Biochemist: The target is a SpoOB alpha-helical domain-containing protein: MDRRDIYYKMKHDFANQLQLIDIYTQLGQHEKRDRLIQSIVMSFKEEQQFLKLPLNQTIDRYIQYKIEQDKFDFAFEIDTLSSAIGLYDMRVSSIFNDVIADAGHRIEEKGLITISIFETDDTFELLFVLTGRIINETIHPAVTELNEELIEYKYEINKRGV

The starting design is a 93-residue minibinder: SENKRKFYRDFQRRLRKVFRVYGVIQIEKEDGKWKAILKDGSTDEAIDKIMDEINDLFDEAKKIVDSDPEKAEELAEKIEELLKELKEELKKQ

Folding the sequences together gives this model.
Amino acid sequence: MDRRDIYYKMKHDFANQLQLIDIYTQLGQHEKRDRLIQSIVMSFKEEQQFLKLPLNQTIDRYIQYKIEQDKFDFAFEIDTLSSAIGLYDMRVSSIFNDVIADAGHRIEEKGLITISIFETDDTFELLFVLTGRIINETIHPAVTELNEELIEYKYEINKRGV
Amino acid sequence: SENKRKFYRDFQRRLRKVFRVYGVIQIEKEDGKWKAILKDGSTDEAIDKIMDEINDLFDEAKKIVDSDPEKAEELAEKIEELLKELKEELKKQ
Repeated sequence: MDRRDIYYKMKHDFANQLQLIDIYTQLGQHEKRDRLIQSIVMSFKEEQQFLKLPLNQTIDRYIQYKIEQDKFDFAFEIDTLSSAIGLYDMRVSSIFNDVIADAGHRIEEKGLITISIFETDDTFELLFVLTGRIINETIHPAVTELNEELIEYKYEINKRGV
Repeated sequence: SENKRKFYRDFQRRLRKVFRVYGVIQIEKEDGKWKAILKDGSTDEAIDKIMDEINDLFDEAKKIVDSDPEKAEELAEKIEELLKELKEELKKQ
């Protein structure tokens, strides 16, 4: 996919959101429109929180995936994190790649991966939740929940580890 | 406190899993309470009632998680039951 195709894909996604806002406006459904706008704004804010993390390698891999593939939509749940997460960028990138590869074998249609990152005193906790039409229940070491509706992957990174 | 932060994160994570599976487009905080907004931008009275109960139990559990962790766990278990009810109600949407 070249840069022109990427640009047009992004414009079409944005246009679709604006079209729905326009439809609700034309139908006089102002409460639904306002709530949709809030949802879109929140989604942008959550992605921005992820993109601002000191995880350059992971973010580059995420952007590369969004450019080259269209198998997943992504949502983010990023807690307040210290900059120390940047020390683990390679490990986080490896985890992301492993989850994407495994999740790709488990869905039939476009799925949603919700990426959550939380910090405790001793750890960074990474949670990946795949939702969609799940067709494969093969065991994976990081899977902590598995049913017809979702698959949850959980990883912990100890802050003392280099 | 670390216990309150963990409890809040665990609750938020579980609530969002239910909503993302069943097409809720937003969890909204109003006065410290979570509200469900459906995929079409509407709300539902039955879902709102369940969410009110969940919010009340969460607020109570959060207040006591440091001083009475066993009671907070009991409230968390009741929240889990309400999340199952929420899930069933969302399937009707």

Where do they meet?

Structural biologist: The binder's first helix lies across target strands bearing Phe118, Leu127 and many acidic residues. Its strands and a loop meet the target's helices around Arg35. All structures and outcomes here are computed, not measured. We compare each design with the incumbent, the best so far.

Biochemist: Ile37, on the binder's second strand, rests against target Arg35. Is binding lost with Ile37 to Tyr?

Structural biologist: No, it's predicted to be preserved. Tyrosine leans on the same arginine, so either side chain seems adequate. The starting design remains the incumbent.

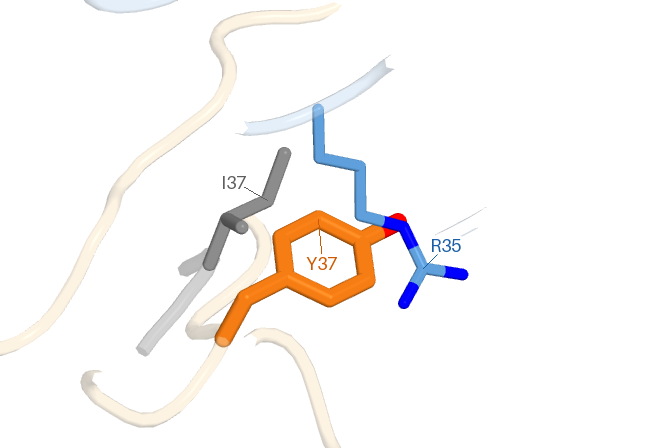
Ile37 to Tyr beside target Arg35, with the old side chain gray, the new one orange and target residues blue. Dashes in these pictures mark polar contacts in a single prediction; only those that persist from model to model count as bonds in the text.

Biochemist: Tyr22, in the binder's first helix, hydrogen-bonds to target Glu149. How does binding shift, if at all, with Tyr22 to His?

Structural biologist: It doesn't shift appreciably in the prediction. Histidine makes no lasting contact, suggesting that bond is dispensable. Tyrosine stays.

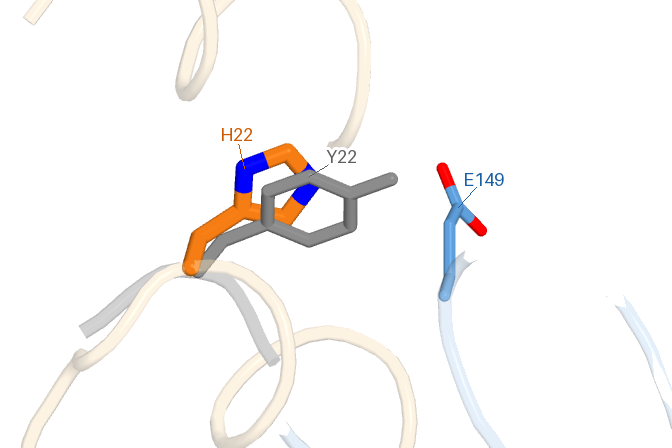
Tyr22 to His near target Glu149.

Biochemist: Lys17, in that helix, touches target Val129 and forms salt bridges with Glu145 and Glu152. Briefly: Lys17 to Pro and binding?

Structural biologist: Impairs it, as modelled, and the binder's placement becomes uncertain. Proline removes the charge and probably disturbs the helix. Lysine stays.

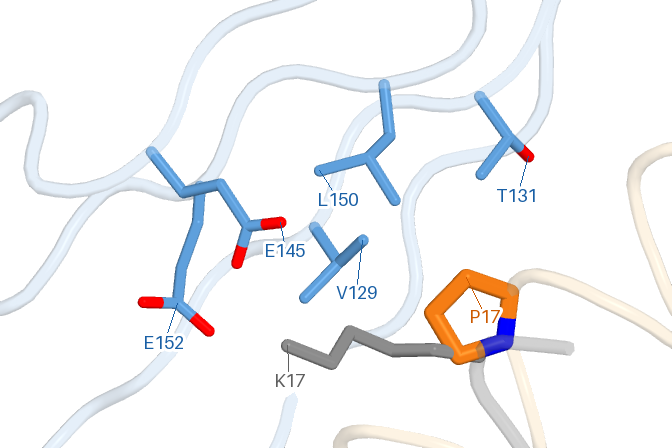
Lys17 to Pro with target Val129, Glu145 and Glu152.

Biochemist: Glu28, on the binder's first strand, grazes target Gln38. Sort Glu28 to Arg: stronger binder, weaker binder or no change?

Structural biologist: Weaker binder, by prediction, with no reliable docking arrangement. Such a marginal contact doesn't explain why. The incumbent stands.

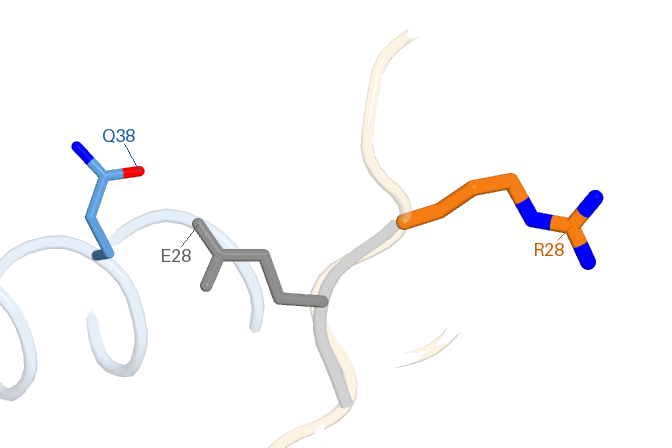
Glu28 to Arg near target Gln38.

Biochemist: Back in the first helix, Arg20 contacts target Leu112 and hydrogen-bonds to Thr114. Does Arg20 to Asn strengthen or weaken the complex?

Structural biologist: It's predicted to strengthen it. Asparagine keeps the Leu112 contact and the Thr114 bond, and also meets target Thr131. A compact, neutral amide may suit this uncharged patch better. Elsewhere, binder Arg5 pairs with target Asp79, while Tyr22 lets go of target Glu149. This becomes the incumbent.

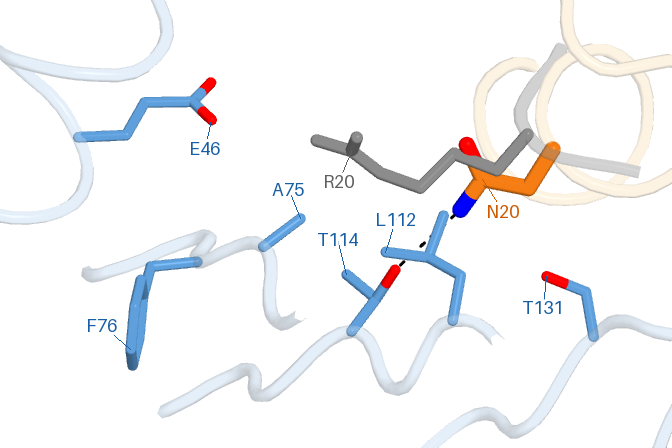
Arg20 to Asn with target Leu112, Thr114 and Thr131.

Biochemist: Arg9, earlier in that helix, lies against target Phe118. Is binding impaired by Arg9 to Phe?

Structural biologist: Not at all; predicted binding is enhanced. The ring spreads across the target's Glu77, Asp79, Ser116, Ile117 and Phe118. Its broad, flat face probably covers this strand surface better than a flexible, charged chain. Phe9 joins Asn20 in the incumbent.

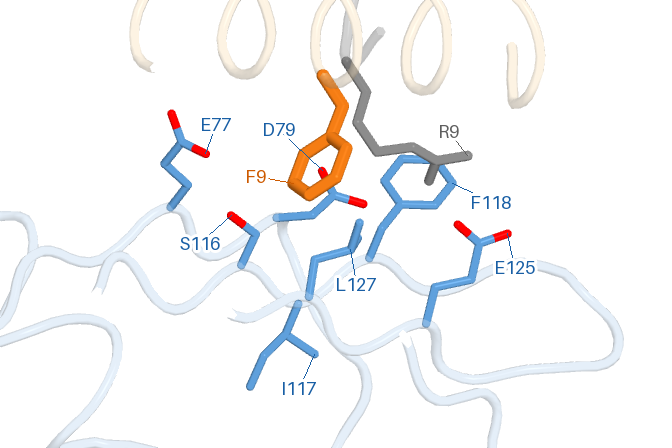
Arg9 to Phe with target Glu77, Asp79, Ser116, Ile117 and Phe118.

Biochemist: Starting from those ring contacts, is binding lost with Phe9 to Leu?

Structural biologist: Yes, predicted binding declines sharply. Leucine reaches only target Asp79 and Phe118, and binder Lys6 loses its salt bridge to target Glu125. Being hydrophobic is apparently not enough; size and shape seem to matter. Phenylalanine stays.

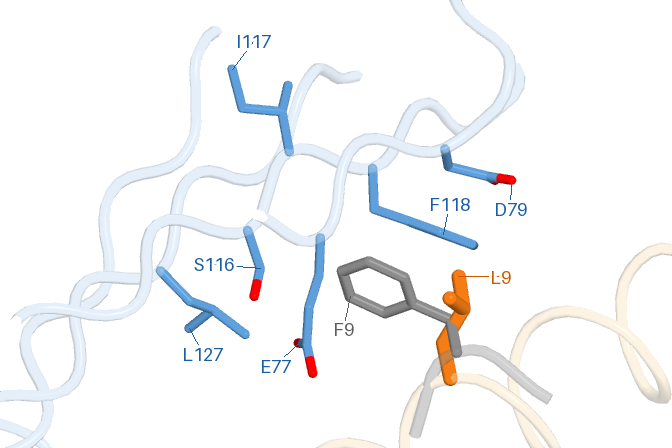
Phe9 to Leu with target Asp79, Ser116, Ile117 and Phe118.

Biochemist: Gly41, in a binder loop, hydrogen-bonds through its backbone to target Arg35. Which way, if any, does Gly41 to Asp move binding?

Structural biologist: Far downward, in the prediction. Aspartate finds no stable partner, and binder Ile27 leaves target Gln38. The loop may need glycine's small size or backbone freedom, so glycine stays.

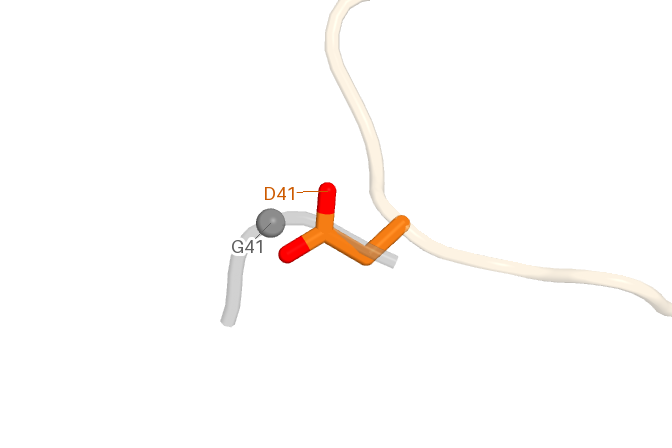
Gly41 to Asp, with the old binder laid onto the new pose and no target residue close enough to draw.

Biochemist: Binder Glu28 now brushes target Gln38 and Met42. In brief, what does Glu28 to Tyr do to binding?

Structural biologist: It's expected to impair it. Tyrosine settles against both residues, but binder Ile27 loses Gln38. The ring may simply displace a useful neighbor. The incumbent is unchanged.

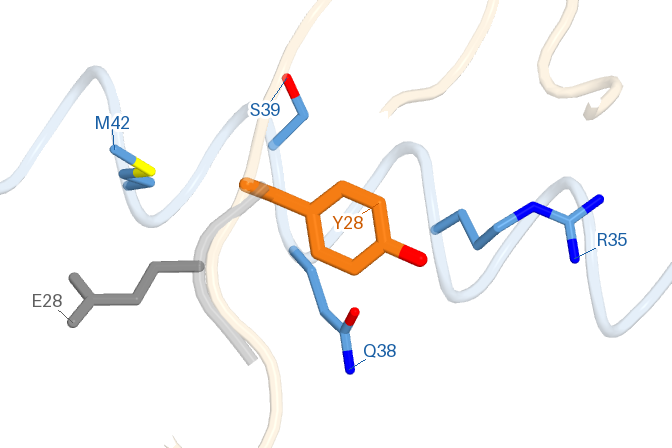
Glu28 to Tyr near target Gln38 and Met42, with the old binder laid onto the new pose.

Biochemist: Lys6, in the binder's first helix, touches target Phe118 and pairs with Glu125. Is Lys6 to Arg stronger, weaker or no change?

Structural biologist: A stronger binder, as computed. Arginine keeps both partners, and its flat guanidinium group may suit an aromatic ring and a carboxylate together. Binder Phe9 also trades target Glu77 for Leu127, and binder Lys87 pairs with target Glu149, so the gain may be distributed. The incumbent now carries Arg6, Phe9 and Asn20.

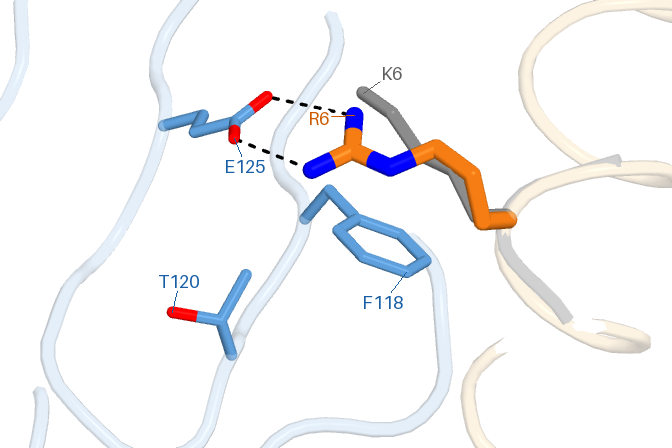
Lys6 to Arg with target Phe118 and Glu125.

Biochemist: Binder Lys17 now lies on target Val129 and Leu150, still bridging to Glu145 and Glu152. Does Lys17 to Phe strengthen or weaken the complex?

Structural biologist: Weakens it greatly, the prediction says. The ring contacts target Thr131, Glu149 and Leu150, but the salt bridges vanish, as does binder Asn20's bond to target Thr114. Packing apparently can't replace the charge. Lysine stays.

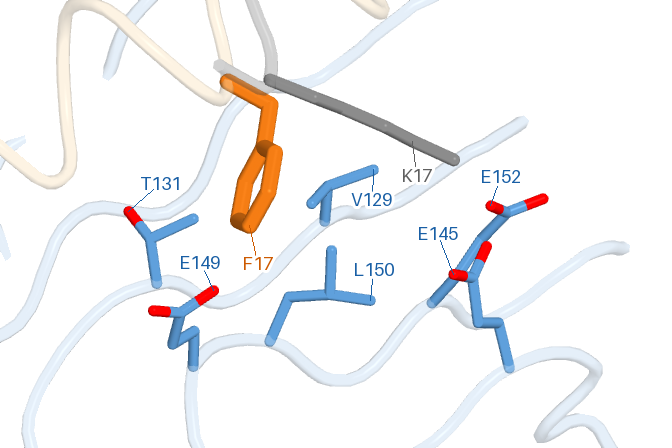
Lys17 to Phe with target Thr131, Glu145, Glu149, Leu150 and Glu152.

Biochemist: Arg14, in the same binder helix, has no persistent target contact. Is binding impaired by Arg14 to Ser?

Structural biologist: No, modelled binding is preserved. Serine doesn't engage the target either, which probably explains the tolerance. The incumbent keeps arginine.

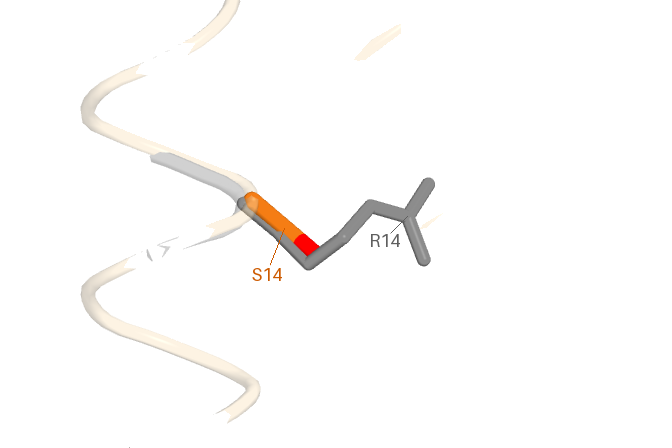
Arg14 to Ser, with no target residue close enough to draw.

Biochemist: Asp40, in the binder's loop, makes backbone hydrogen bonds to target Tyr24 and Lys32. Is binding lost with Asp40 to Trp?

Structural biologist: Yes, predicted binding falls steeply, and no placement is trustworthy. A bulky indole might crowd or reshape the loop, though that's conjecture. Aspartate stays.

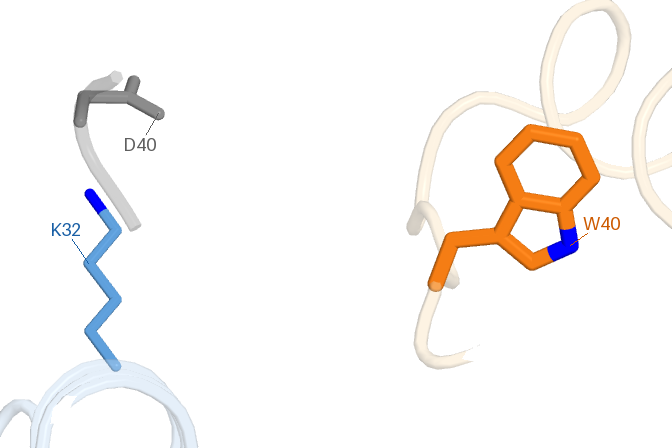
Asp40 to Trp near target Lys32, with the variant laid onto the earlier design's pose.

Biochemist: In this incumbent, Glu28 only skims target Met42. How does binding shift, if at all, with Glu28 to Arg here?

Structural biologist: It doesn't noticeably, by prediction. Arginine rests on Met42, while binder Ile27 exchanges target Ser39 for Arg35. This swap fared worse in the starting design, so its effect may depend on background. Glutamate stays.

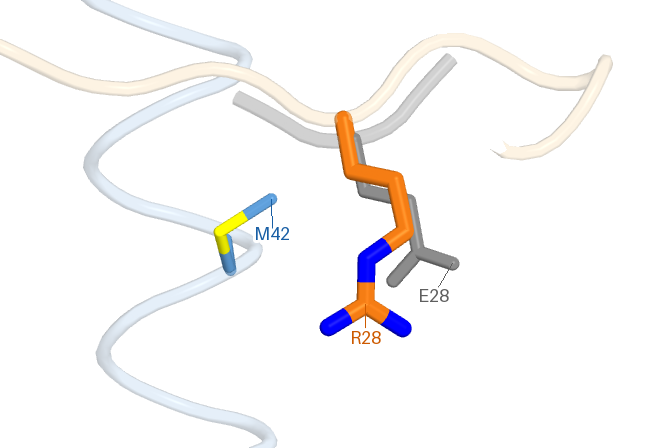
Glu28 to Arg beside target Met42.

Biochemist: Take binder Lys17, with its salt bridges to target Glu145 and Glu152. Briefly: Lys17 to Glu and binding?

Structural biologist: Severely impairs it, as modelled. Glutamate still touches target Val129 and Leu150, but puts negative charge beside both target glutamates. Together with proline and phenylalanine, this suggests the positive charge is what counts. Lysine stays.

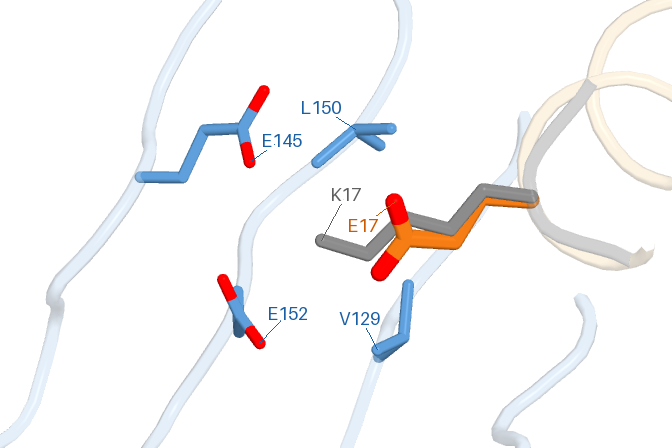
Lys17 to Glu with target Val129, Glu145, Leu150 and Glu152.

Biochemist: With Arg6 present, binder Phe9 covers target Ser116, Ile117, Phe118 and Leu127. Where does Phe9 to Leu fall: stronger, weaker or no change?

Structural biologist: A much weaker binder, in the prediction. Leucine again meets only target Asp79 and Phe118, and binder Arg5 and Arg6 both slip off Phe118. The ring seems to help seat its neighbors too, and it stays.

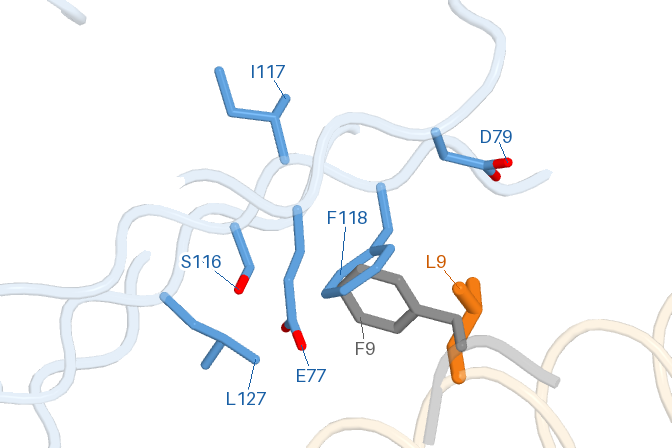
Phe9 to Leu with target Asp79, Ser116, Ile117, Phe118 and Leu127.

Biochemist: Binder Gly41 still has its backbone bond to target Arg35. Does Gly41 to Asp strengthen or weaken this complex?

Structural biologist: It's computed to weaken it. This time aspartate keeps that bond, hydrogen-bonds to target Tyr24 and touches Lys32. But binder Asp40 loses its bond to Tyr24, and binder Ile27 leaves target Gln38 and Ser39. In both backgrounds, a side chain here seems to unsettle nearby packing. Glycine stays.

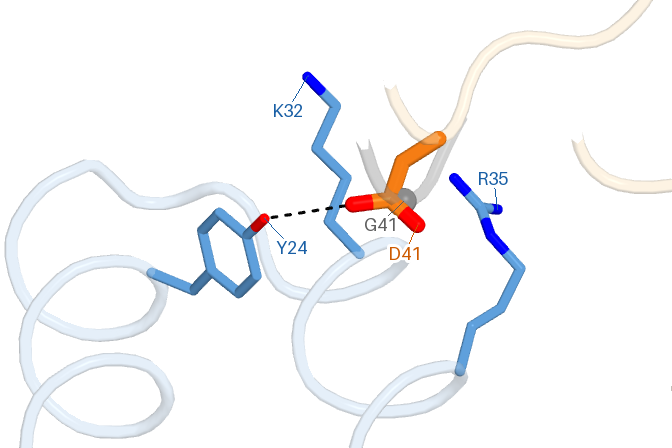
Gly41 to Asp with target Tyr24, Lys32 and Arg35.

Biochemist: Which design comes out best overall?

Structural biologist: The one combining Lys6 to Arg, Arg9 to Phe and Arg20 to Asn. It's predicted to bind far better than the start, with a confidently modelled interface: SENKRRFYFDFQRRLRKVFNVYGVIQIEKEDGKWKAILKDGSTDEAIDKIMDEINDLFDEAKKIVDSDPEKAEELAEKIEELLKELKEELKKQ

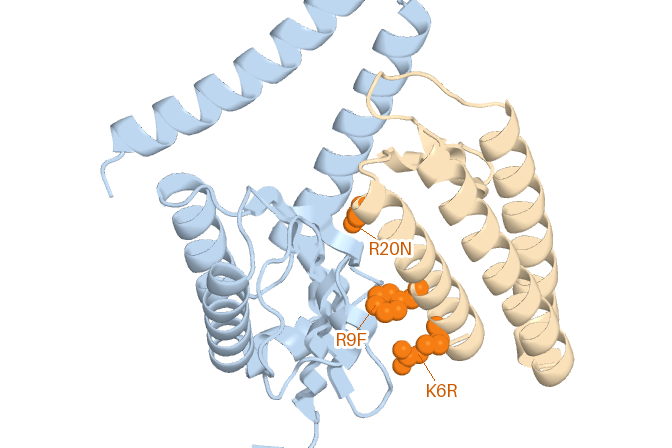
The whole final complex, target pale blue and binder pale orange, with side chains that differ from the start as orange spheres.

Biochemist: So what does this target want from a binder?

Structural biologist: The predictions favor a positively charged first helix with an aromatic anchor. That means phenylalanine at binder position 9, over target Phe118 and Leu127; arginine at 6, for target Phe118 and Glu125; lysine at 17, for target Glu145 and Glu152; and compact, polar asparagine at 20, for target Thr114. Binder Arg5, Arg13 and Arg16 also pair with target acids, though no swap tests them.

Against the target's helices, they favor keeping the binder's Asp40 and Gly41 for their backbone bonds, and leaving Ile27's packing undisturbed. Binder positions 14, 22 and 37 tolerate the swaps tried, while 28 gains nothing from arginine and suffers with tyrosine. The predictions argue against leucine at 9, losing the positive charge at 17, tryptophan at 40 and aspartate at 41.